The starting design is a 66-residue minibinder against a terminase from Lactobacillales, whose sequence here may cover only one domain.

Target sequence: MDRELNKQEQDFVAFLVAGDTQRQAYLKAFKQATRWKETTVDNRASKLFNSDEVQARYRDLLKQAKDAASNMAIWSREQAFSEYEWLKNQAKSDIEEQGVRQANSNAFLGAIEGMNNMAFRDIELADKKLKLEIEKLQAENQEDEMTITGFVFDRGAIDERT

Starting binder: MSEEEMFEEYKKKLIKLIKRFLGTSLSDEELDEKITSFIEEGKIPLIIKTPSDILRLLVFLLEIVN

This is the structural model for those sequences.
């Protein structure tokens, strides 16, 4: 890294990664720019975004944020599954000690149902995403009958979004 | 629960999130101060409703710990 970004430049990158447009991110990070012409703001934002240091920070921060989100999603599923497994084991132990009762059989079966539902939730989400992409492609094909449009990244875009 | 108590509970949850998923050498008091500042600056959202709110939250929590 040849130079460090100052706080305003760091904020600009953070707002961009968070989803703001270049103009929005620039105005939020450089509050003095709210007095400038929109074209001046756009030009300054584009120049800053295309600088090597900002590009490097943008890609790094985006990767870190995506990795963190992924880890949170995995951890939440593992934690929920673990709690159901704990309940299953406690109910099983009680059944072994006291025989089958309505309360311990209900807890055991409820925990098994919870574990199964967690295991299949990701399959349902992947299937839903595929169905939505098929519907999007069908709508785009209807619109594209009157124009020629090339799509090279449909499957790649789906993969990058998960 | 009062608005003040809800605000303090939200910050406590964010501190736990930082420690669990991001890691930090900052103390709880330093984290509380920086989170409060970022909420006041409009960087950290006070209400999380959408996936983009979560991404925005994570971006600025990373800015605190980086």
């Amino acid at each position: 890294m040849d130079r460090e970004l100052n706080k305003q430049e760091q904020d600009f990158v953070a707002f961009l990664v968070a989803g703001d447009t270049q103009r929005q991110a620039y105005l939020k990070a450089f509050k003095q720019a709210t007095r400038w012409k929109e074209t001046t703001v756009d030009n300054r934002a584009s120049k800053l975004f295309n600088s090597d240091e900002v590009q490097a920070r943008y890609r790094d921060l985006l990767k870190q944020a995506k990795d963190a989100a992924s880890n949170m999603a995995i951890w939440s599923r593992e934690q929920a599954f673990s709690e159901y497994e704990w309940l299953k084991n406690q109910a099983k132990s009680d059944i072994e000690e006291q025989g089958v009762r309505q309360a311990n059989s209900n807890a055991f079966l409820g925990a098994i149902e919870g574990m199964n539902n967690m295991a299949f939730r990701d399959i349902e989400l992947a299937d839903k995403k595929l169905k939505l992409e098929i519907e999007k492609l069908q709508a785009e094909n209807q619109e594209d009958e009157m124009t020629i449009t090339g799509f090279v990244f449909d499957r790649g875009a789906i993969d990058e979004r998960t | 629960m009062s608005e003040e108590e809800m605000f303090e509970e939200y910050k406590k949850k964010l501190i736990k999130l930082i420690k669990r998923f991001l890691g930090t050498s900052l103390s709880d008091e330093e984290l509380d101060e920086k989170i409060t500042s970022f909420i006041e600056e409009g960087k950290i959202p006070l209400i999380i409703k959408t996936p983009s709110d979560i991404l925005r939250l994570l971006v600025f929590l990373l800015e605190i710990v980086n």

The binder sits mainly on its third helix, laying L58, V59, F60 and L62 across a largely nonpolar face of the target's helices. Around them, binder K43, R56 and E63 form salt bridges with target D11, D20 and R57 respectively. From the binder's first helix, L17, R20 and F21 cover the area around target M72 and W75. All structures and outcomes here are computed predictions, plausible but untested by experiment.

## Variant 1

Problem: What do R56Y and N66Q together mean for binding to the target?

Solution: Predicted binding is enhanced, and both swaps carry forward. Binder R56 pairs with target D20 but lies near the like-charged K28. Tyrosine hydrogen-bonds to both and rests against target F15, A18 and D20. Binder Q66 keeps the hydrogen bond to target Q64 and adds one to R57, while a shift brings binder L55 and V59 onto target A18. Less repulsion and added hydrogen bonds may both help.

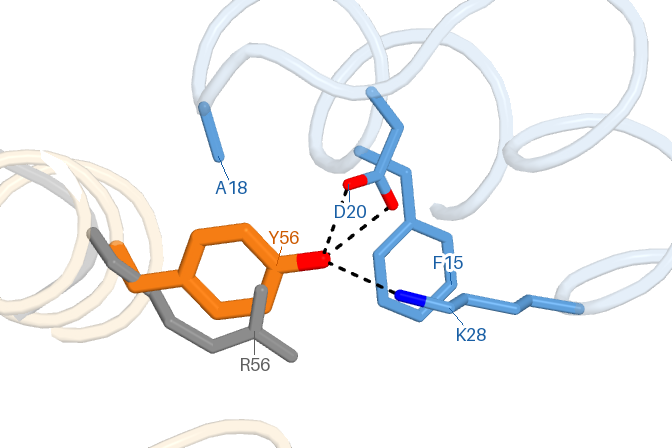
R56Y beside target F15, A18, D20 and K28, with the old side chain gray, the new one orange and target residues blue. Only one of the repeated predictions is pictured each time, with dashes for its possible hydrogen bonds; the text counts only contacts that most of the models share.

## Variant 2

Problem: With Y10H and I47S, does the binder hold on as well as the best design so far?

Solution: Yes, it is predicted to hold about as well, and neither swap is kept. Binder position 10 has no stable contact before or after. Binder I47, in a loop, only grazes target I158 and E160, so serine probably gives up little by losing that touch.

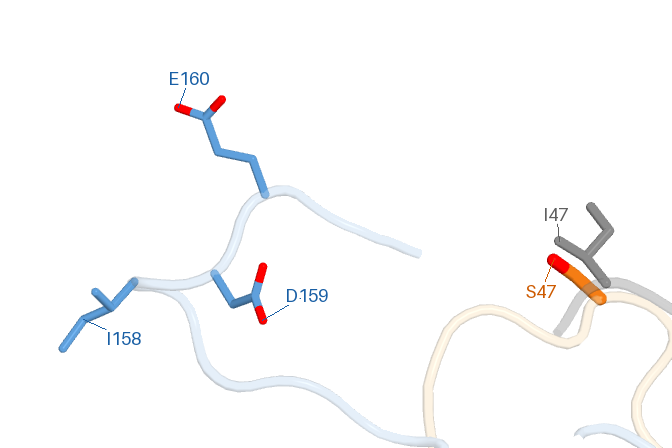
I47S with target I158, D159 and E160.

## Variant 3

Problem: True or false: F7L with L62I strengthens binding.

Solution: True, modelled binding improves, and both swaps stay. Binder position 7 makes no lasting contact either way, and I62 meets the same target L61, Q64 and A65 as leucine does. The binder shifts, perhaps because isoleucine branches closer to the backbone, but the contacts do not explain the gain.

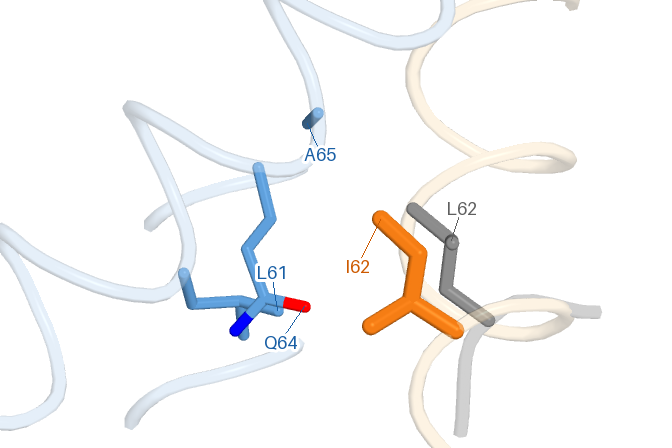
L62I against target L61, Q64 and A65.

## Variant 4

Problem: Is there any binding penalty from I47A and L58E?

Solution: Yes, a large predicted penalty, so both are dropped. Binder L58 lies on target A68, A69 and M72, whereas glutamate leaves that patch for target F153. Binder I62 also loses target L61. Since position 47 has no stable contact in either form, the likelier cause is a charge placed where the target offers only nonpolar side chains.

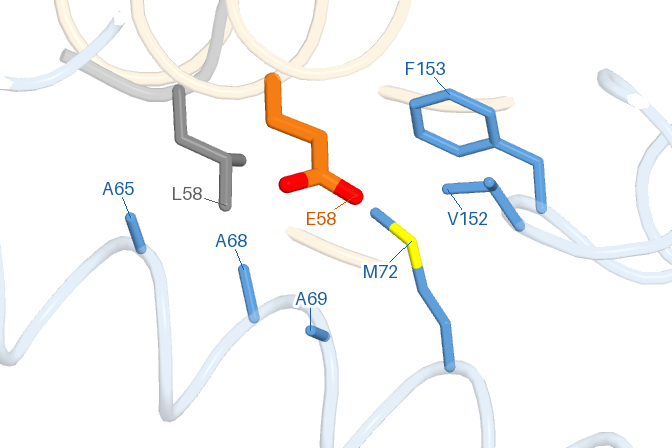
L58E among target A65, A68, A69, M72 and F153.

## Variant 5

Problem: Do Y10L and I48L undermine what the best design so far does well?

Solution: No, the variant keeps pace in the prediction, though it is not adopted. Binder position 10 still has no steady partner, and position 48 trades a faint touch on target I148 for packing against F153. That gain may be offset as binder L55 leaves target A18 and binder E41 nears the like-charged target D11.

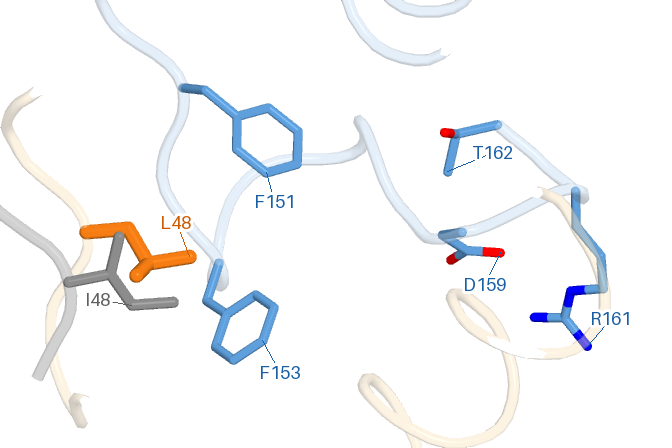
I48L with target F151, F153, D159, R161 and T162.

## Variant 6

Problem: Would the I54L and E63M variant bind less well than the best design so far?

Solution: No, it is expected to bind better, and both swaps are kept. Binder E63 forms a salt bridge with target R57 but sits near the negative D11. Methionine gives up the bridge, escapes the repulsion and lies against target Q10 and A14. A neutral side chain may suit this spot of mixed charges, although binder L54, now brushing target M72, could contribute.

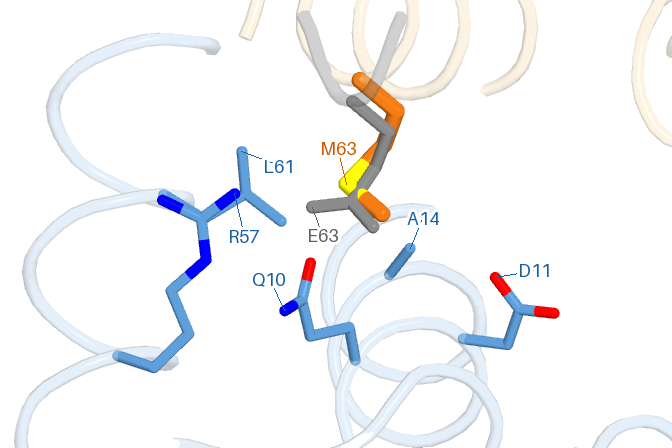
E63M among target Q10, D11, A14, R57 and L61.

## Variant 7

Problem: What is the binding consequence of F21I and K49Y?

Solution: Computed binding is essentially unaltered, and the pair is set aside. Binder I21 keeps target N71 and M72 while exchanging W75 for A68. Binder Y49 leans on target R155, where lysine only skims I148, and binder L54 gains target F153. The rearranged contacts seem to be worth about as much as the old ones.

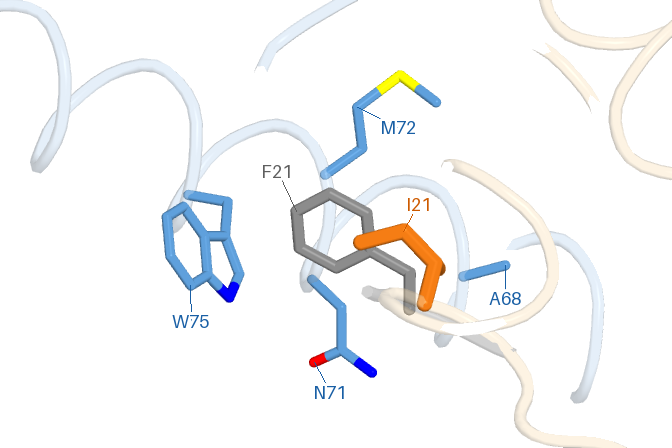
F21I beside target A68, N71, M72 and W75.

## Variant 8

Problem: Does the binder grip the target as well as before with R20K and L22M?

Solution: Yes, its predicted grip is about the same, and neither swap carries forward. Binder K20 rests on target W75 as arginine does, and binder M22 grazes target A68 as leucine does. Both swaps preserve side-chain character, which may explain the tie, even though binder L58 slips off target A68.

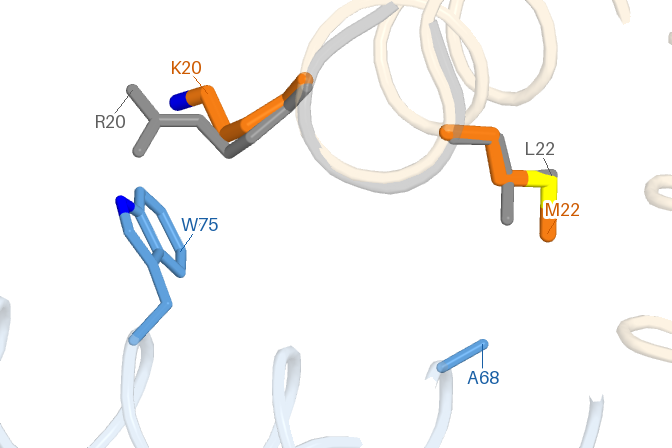
R20K and L22M with target A68 and W75.

## Variant 9

Problem: True or false: E9D with K43L tightens binding.

Solution: False; predicted binding gets weaker, and the swaps are discarded. Leucine at binder position 43 keeps target F15 and avoids the like-charged K7, but loses the salt bridge to D11. Binder Y56 also stops packing against target D20. With no stable contact at binder position 9 either way, the lost bridge is the likeliest cause.

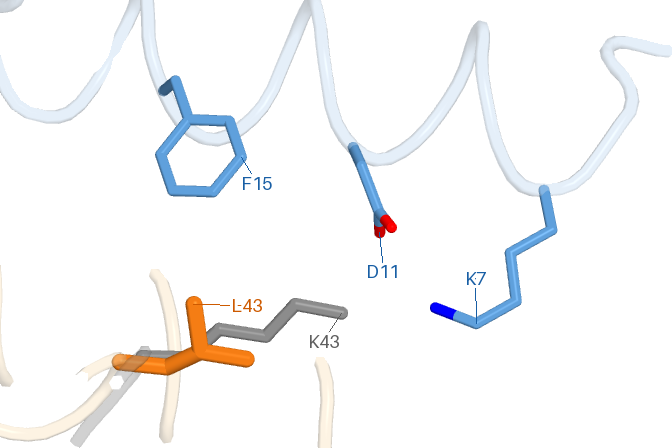
K43L near target K7, D11 and F15.

## Variant 10

Problem: Does F60Y carry any binding penalty?

Solution: Yes, a heavy one in the model, so F60 stays. Phenylalanine sits on target A14 and F15; tyrosine keeps A14 and hydrogen-bonds to D11 but loses F15. Binder Y56, L58 and V59 also lose their packing with target D20, A68 and A18 respectively. The added hydroxyl appears to unsettle the helix by more than a hydrogen bond repays.

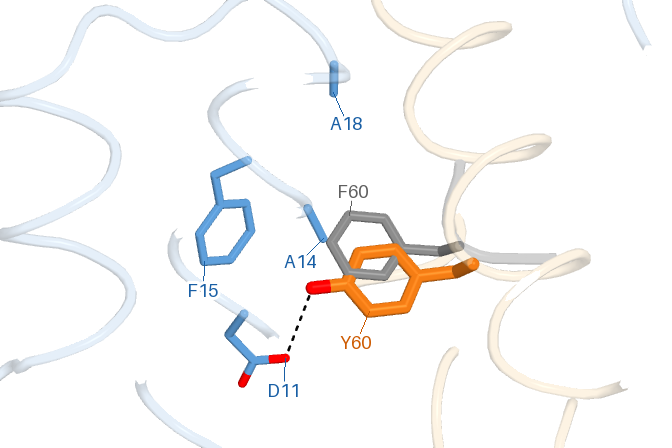
F60Y with target D11, A14, F15 and A18.

## Variant 11

Problem: Does L55F undercut the best design so far?

Solution: No, it builds on it, improving predicted binding, and is kept. Binder L55 touches target A18, while the larger ring reaches target V17, A65 and Q138. The binder shifts and its Y56 loses target F15, but the broader packing apparently outweighs that loss.

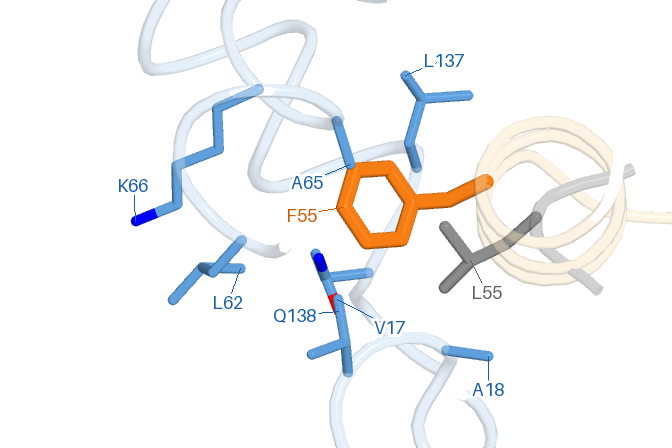
L55F among target V17, A18, A65, L137 and Q138.

## Variant 12

Problem: With F55 now in place, would the F60Y variant bind less well than the best design so far?

Solution: Yes, far less well by prediction, and it is again rejected. This time tyrosine retains both target A14 and F15, so its own contacts do not explain the drop. In both attempts binder Y56 loses its packing against target D20, suggesting that the hydroxyl disturbs the neighbouring fit.

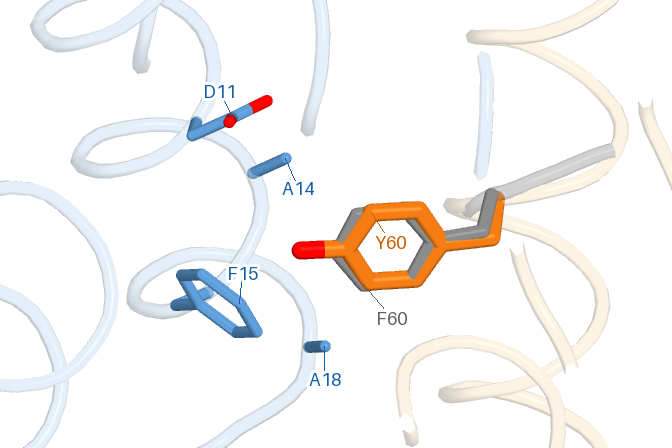
F60Y beside target D11, A14, F15 and A18.

## Variant 13

Problem: How do M6L and F21W affect binding?

Solution: Modelled binding is about unchanged, and neither is retained. Binder W21 covers the same target N71, M72 and W75 as phenylalanine, so the bigger ring seems to add little. Binder L6 picks up target F153 and binder F55 picks up target A69, without evident benefit.

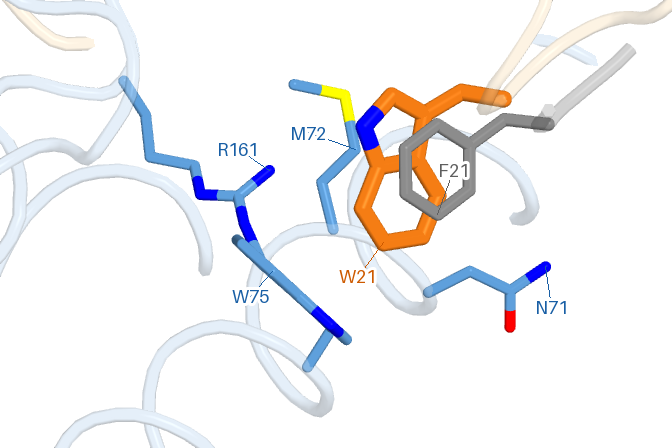
F21W with target N71, M72, W75 and R161.

## Variant 14

Problem: Does the I48M and L57N variant still hold onto the target as well?

Solution: No, it is predicted to hold far less well, and both swaps are dropped. Binder I48 packs against target F153 and binder L57 just brushes it; neither replacement keeps a stable contact. These losses look small for such a drop. Asparagine is polar and a poor helix former, so it may also weaken the binder's third helix.

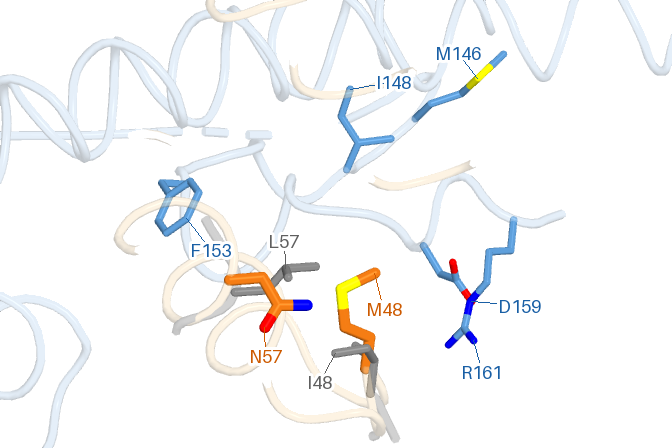
I48M and L57N with target M146, I148, F153, D159 and R161.

## Variant 15

Problem: True or false: I48L alone strengthens binding.

Solution: False; computed binding is essentially unchanged, and I48 stays. Here leucine loses the contact with target F153 at no apparent cost. That makes L57N the stronger suspect in the previous variant, without proving it responsible.

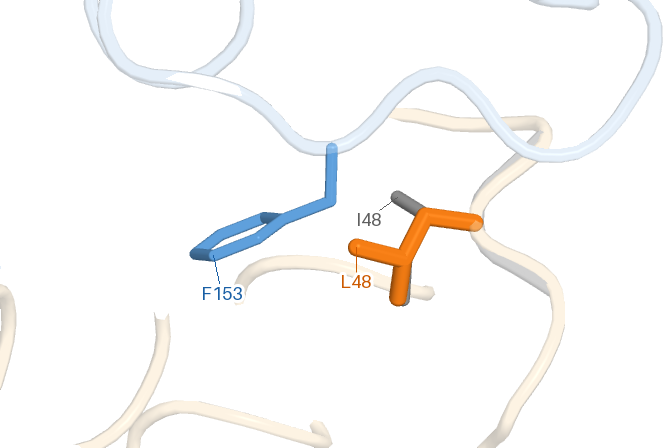
I48L beside target F153.

## Variant 16

Problem: Is there a binding cost to F21W with L57K?

Solution: Yes, a steep predicted cost, and the pair is rejected. Binder W21 keeps target M72 and W75 but loses N71, and binder K57 loses leucine's light touch on target F153. Because F21W is tolerated alongside M6L, suspicion falls on L57K. Leucine there may support the binder's own fold more than the interface.

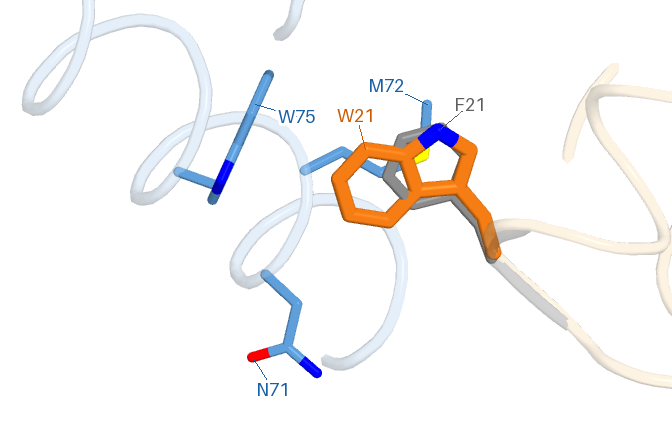
F21W against target N71, M72 and W75.

## Variant 17

Problem: Does K49E undermine the best design so far?

Solution: No, predicted binding keeps pace, but the swap is not taken up. Neither lysine nor glutamate has a lasting target contact from this binder loop position, which probably explains why reversing the charge matters so little.

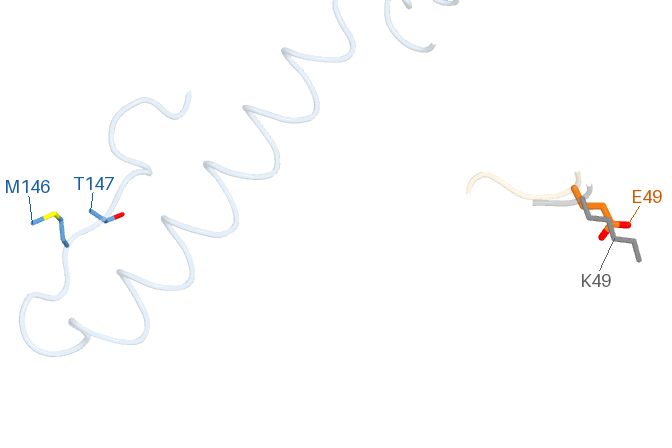
K49E with target M146 and T147.

## Variant 18

Problem: Would the F21M variant bind less well than the best design so far?

Solution: No, it is expected to bind about as well, and F21 remains. Methionine keeps target M72 and W75 and lets go of N71, while binder F55 gains target A69. A flexible nonpolar chain seems to serve here as well as a ring.

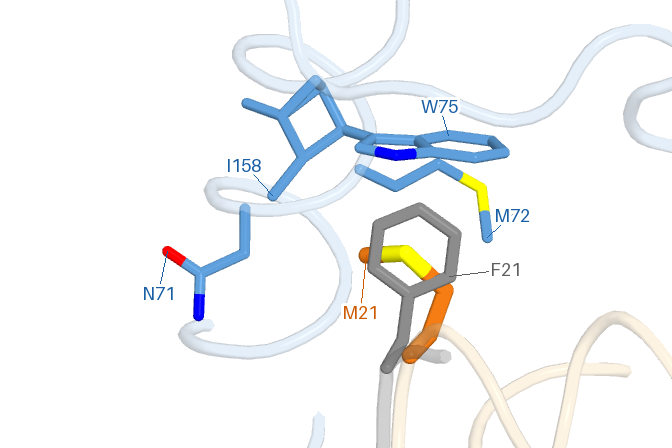
F21M with target N71, M72, W75 and I158.

## What this target wants

The best design overall is variant 11, which carries F7L, I54L, L55F, R56Y, L62I, E63M and N66Q. It is predicted to bind far better than the start, and its interface is modelled with confidence.

Final binder: MSEEEMLEEYKKKLIKLIKRFLGTSLSDEELDEKITSFIEEGKIPLIIKTPSDLFYLLVFLIMIVQ

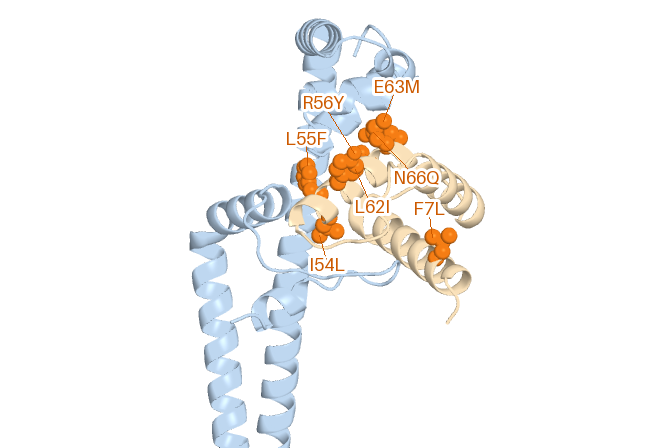
The whole final complex, with the target pale blue, the binder pale orange and side chains that differ from the start as orange spheres.

The predictions favor a nonpolar face on the binder's third helix. Binder F55 spans target V17, A65 and Q138; L58 covers target A68, A69 and M72; and V59 and F60 sit around target A14. Binder I62 and M63 extend that face toward target L61 and Q10. Of the kept swaps, only L55F shows its benefit alone.

At the edges, they favor polar groups with matching partners: binder Y56 hydrogen-bonding to target D20 and K28, binder Q66 to target R57 and Q64, and binder K43 bridging to target D11. Binder position 21, over target M72, accepts several nonpolar side chains, and loop positions 47 to 49 tolerate some variety. Binder Y10, L14, L17 and I48 gather around target F153, though the I48 contact appears dispensable.

The predictions argue most directly against tyrosine at binder position 60. From paired swaps, they also suggest avoiding a negative charge at 58, a polar or charged residue at 57, and loss of the salt bridge at 43.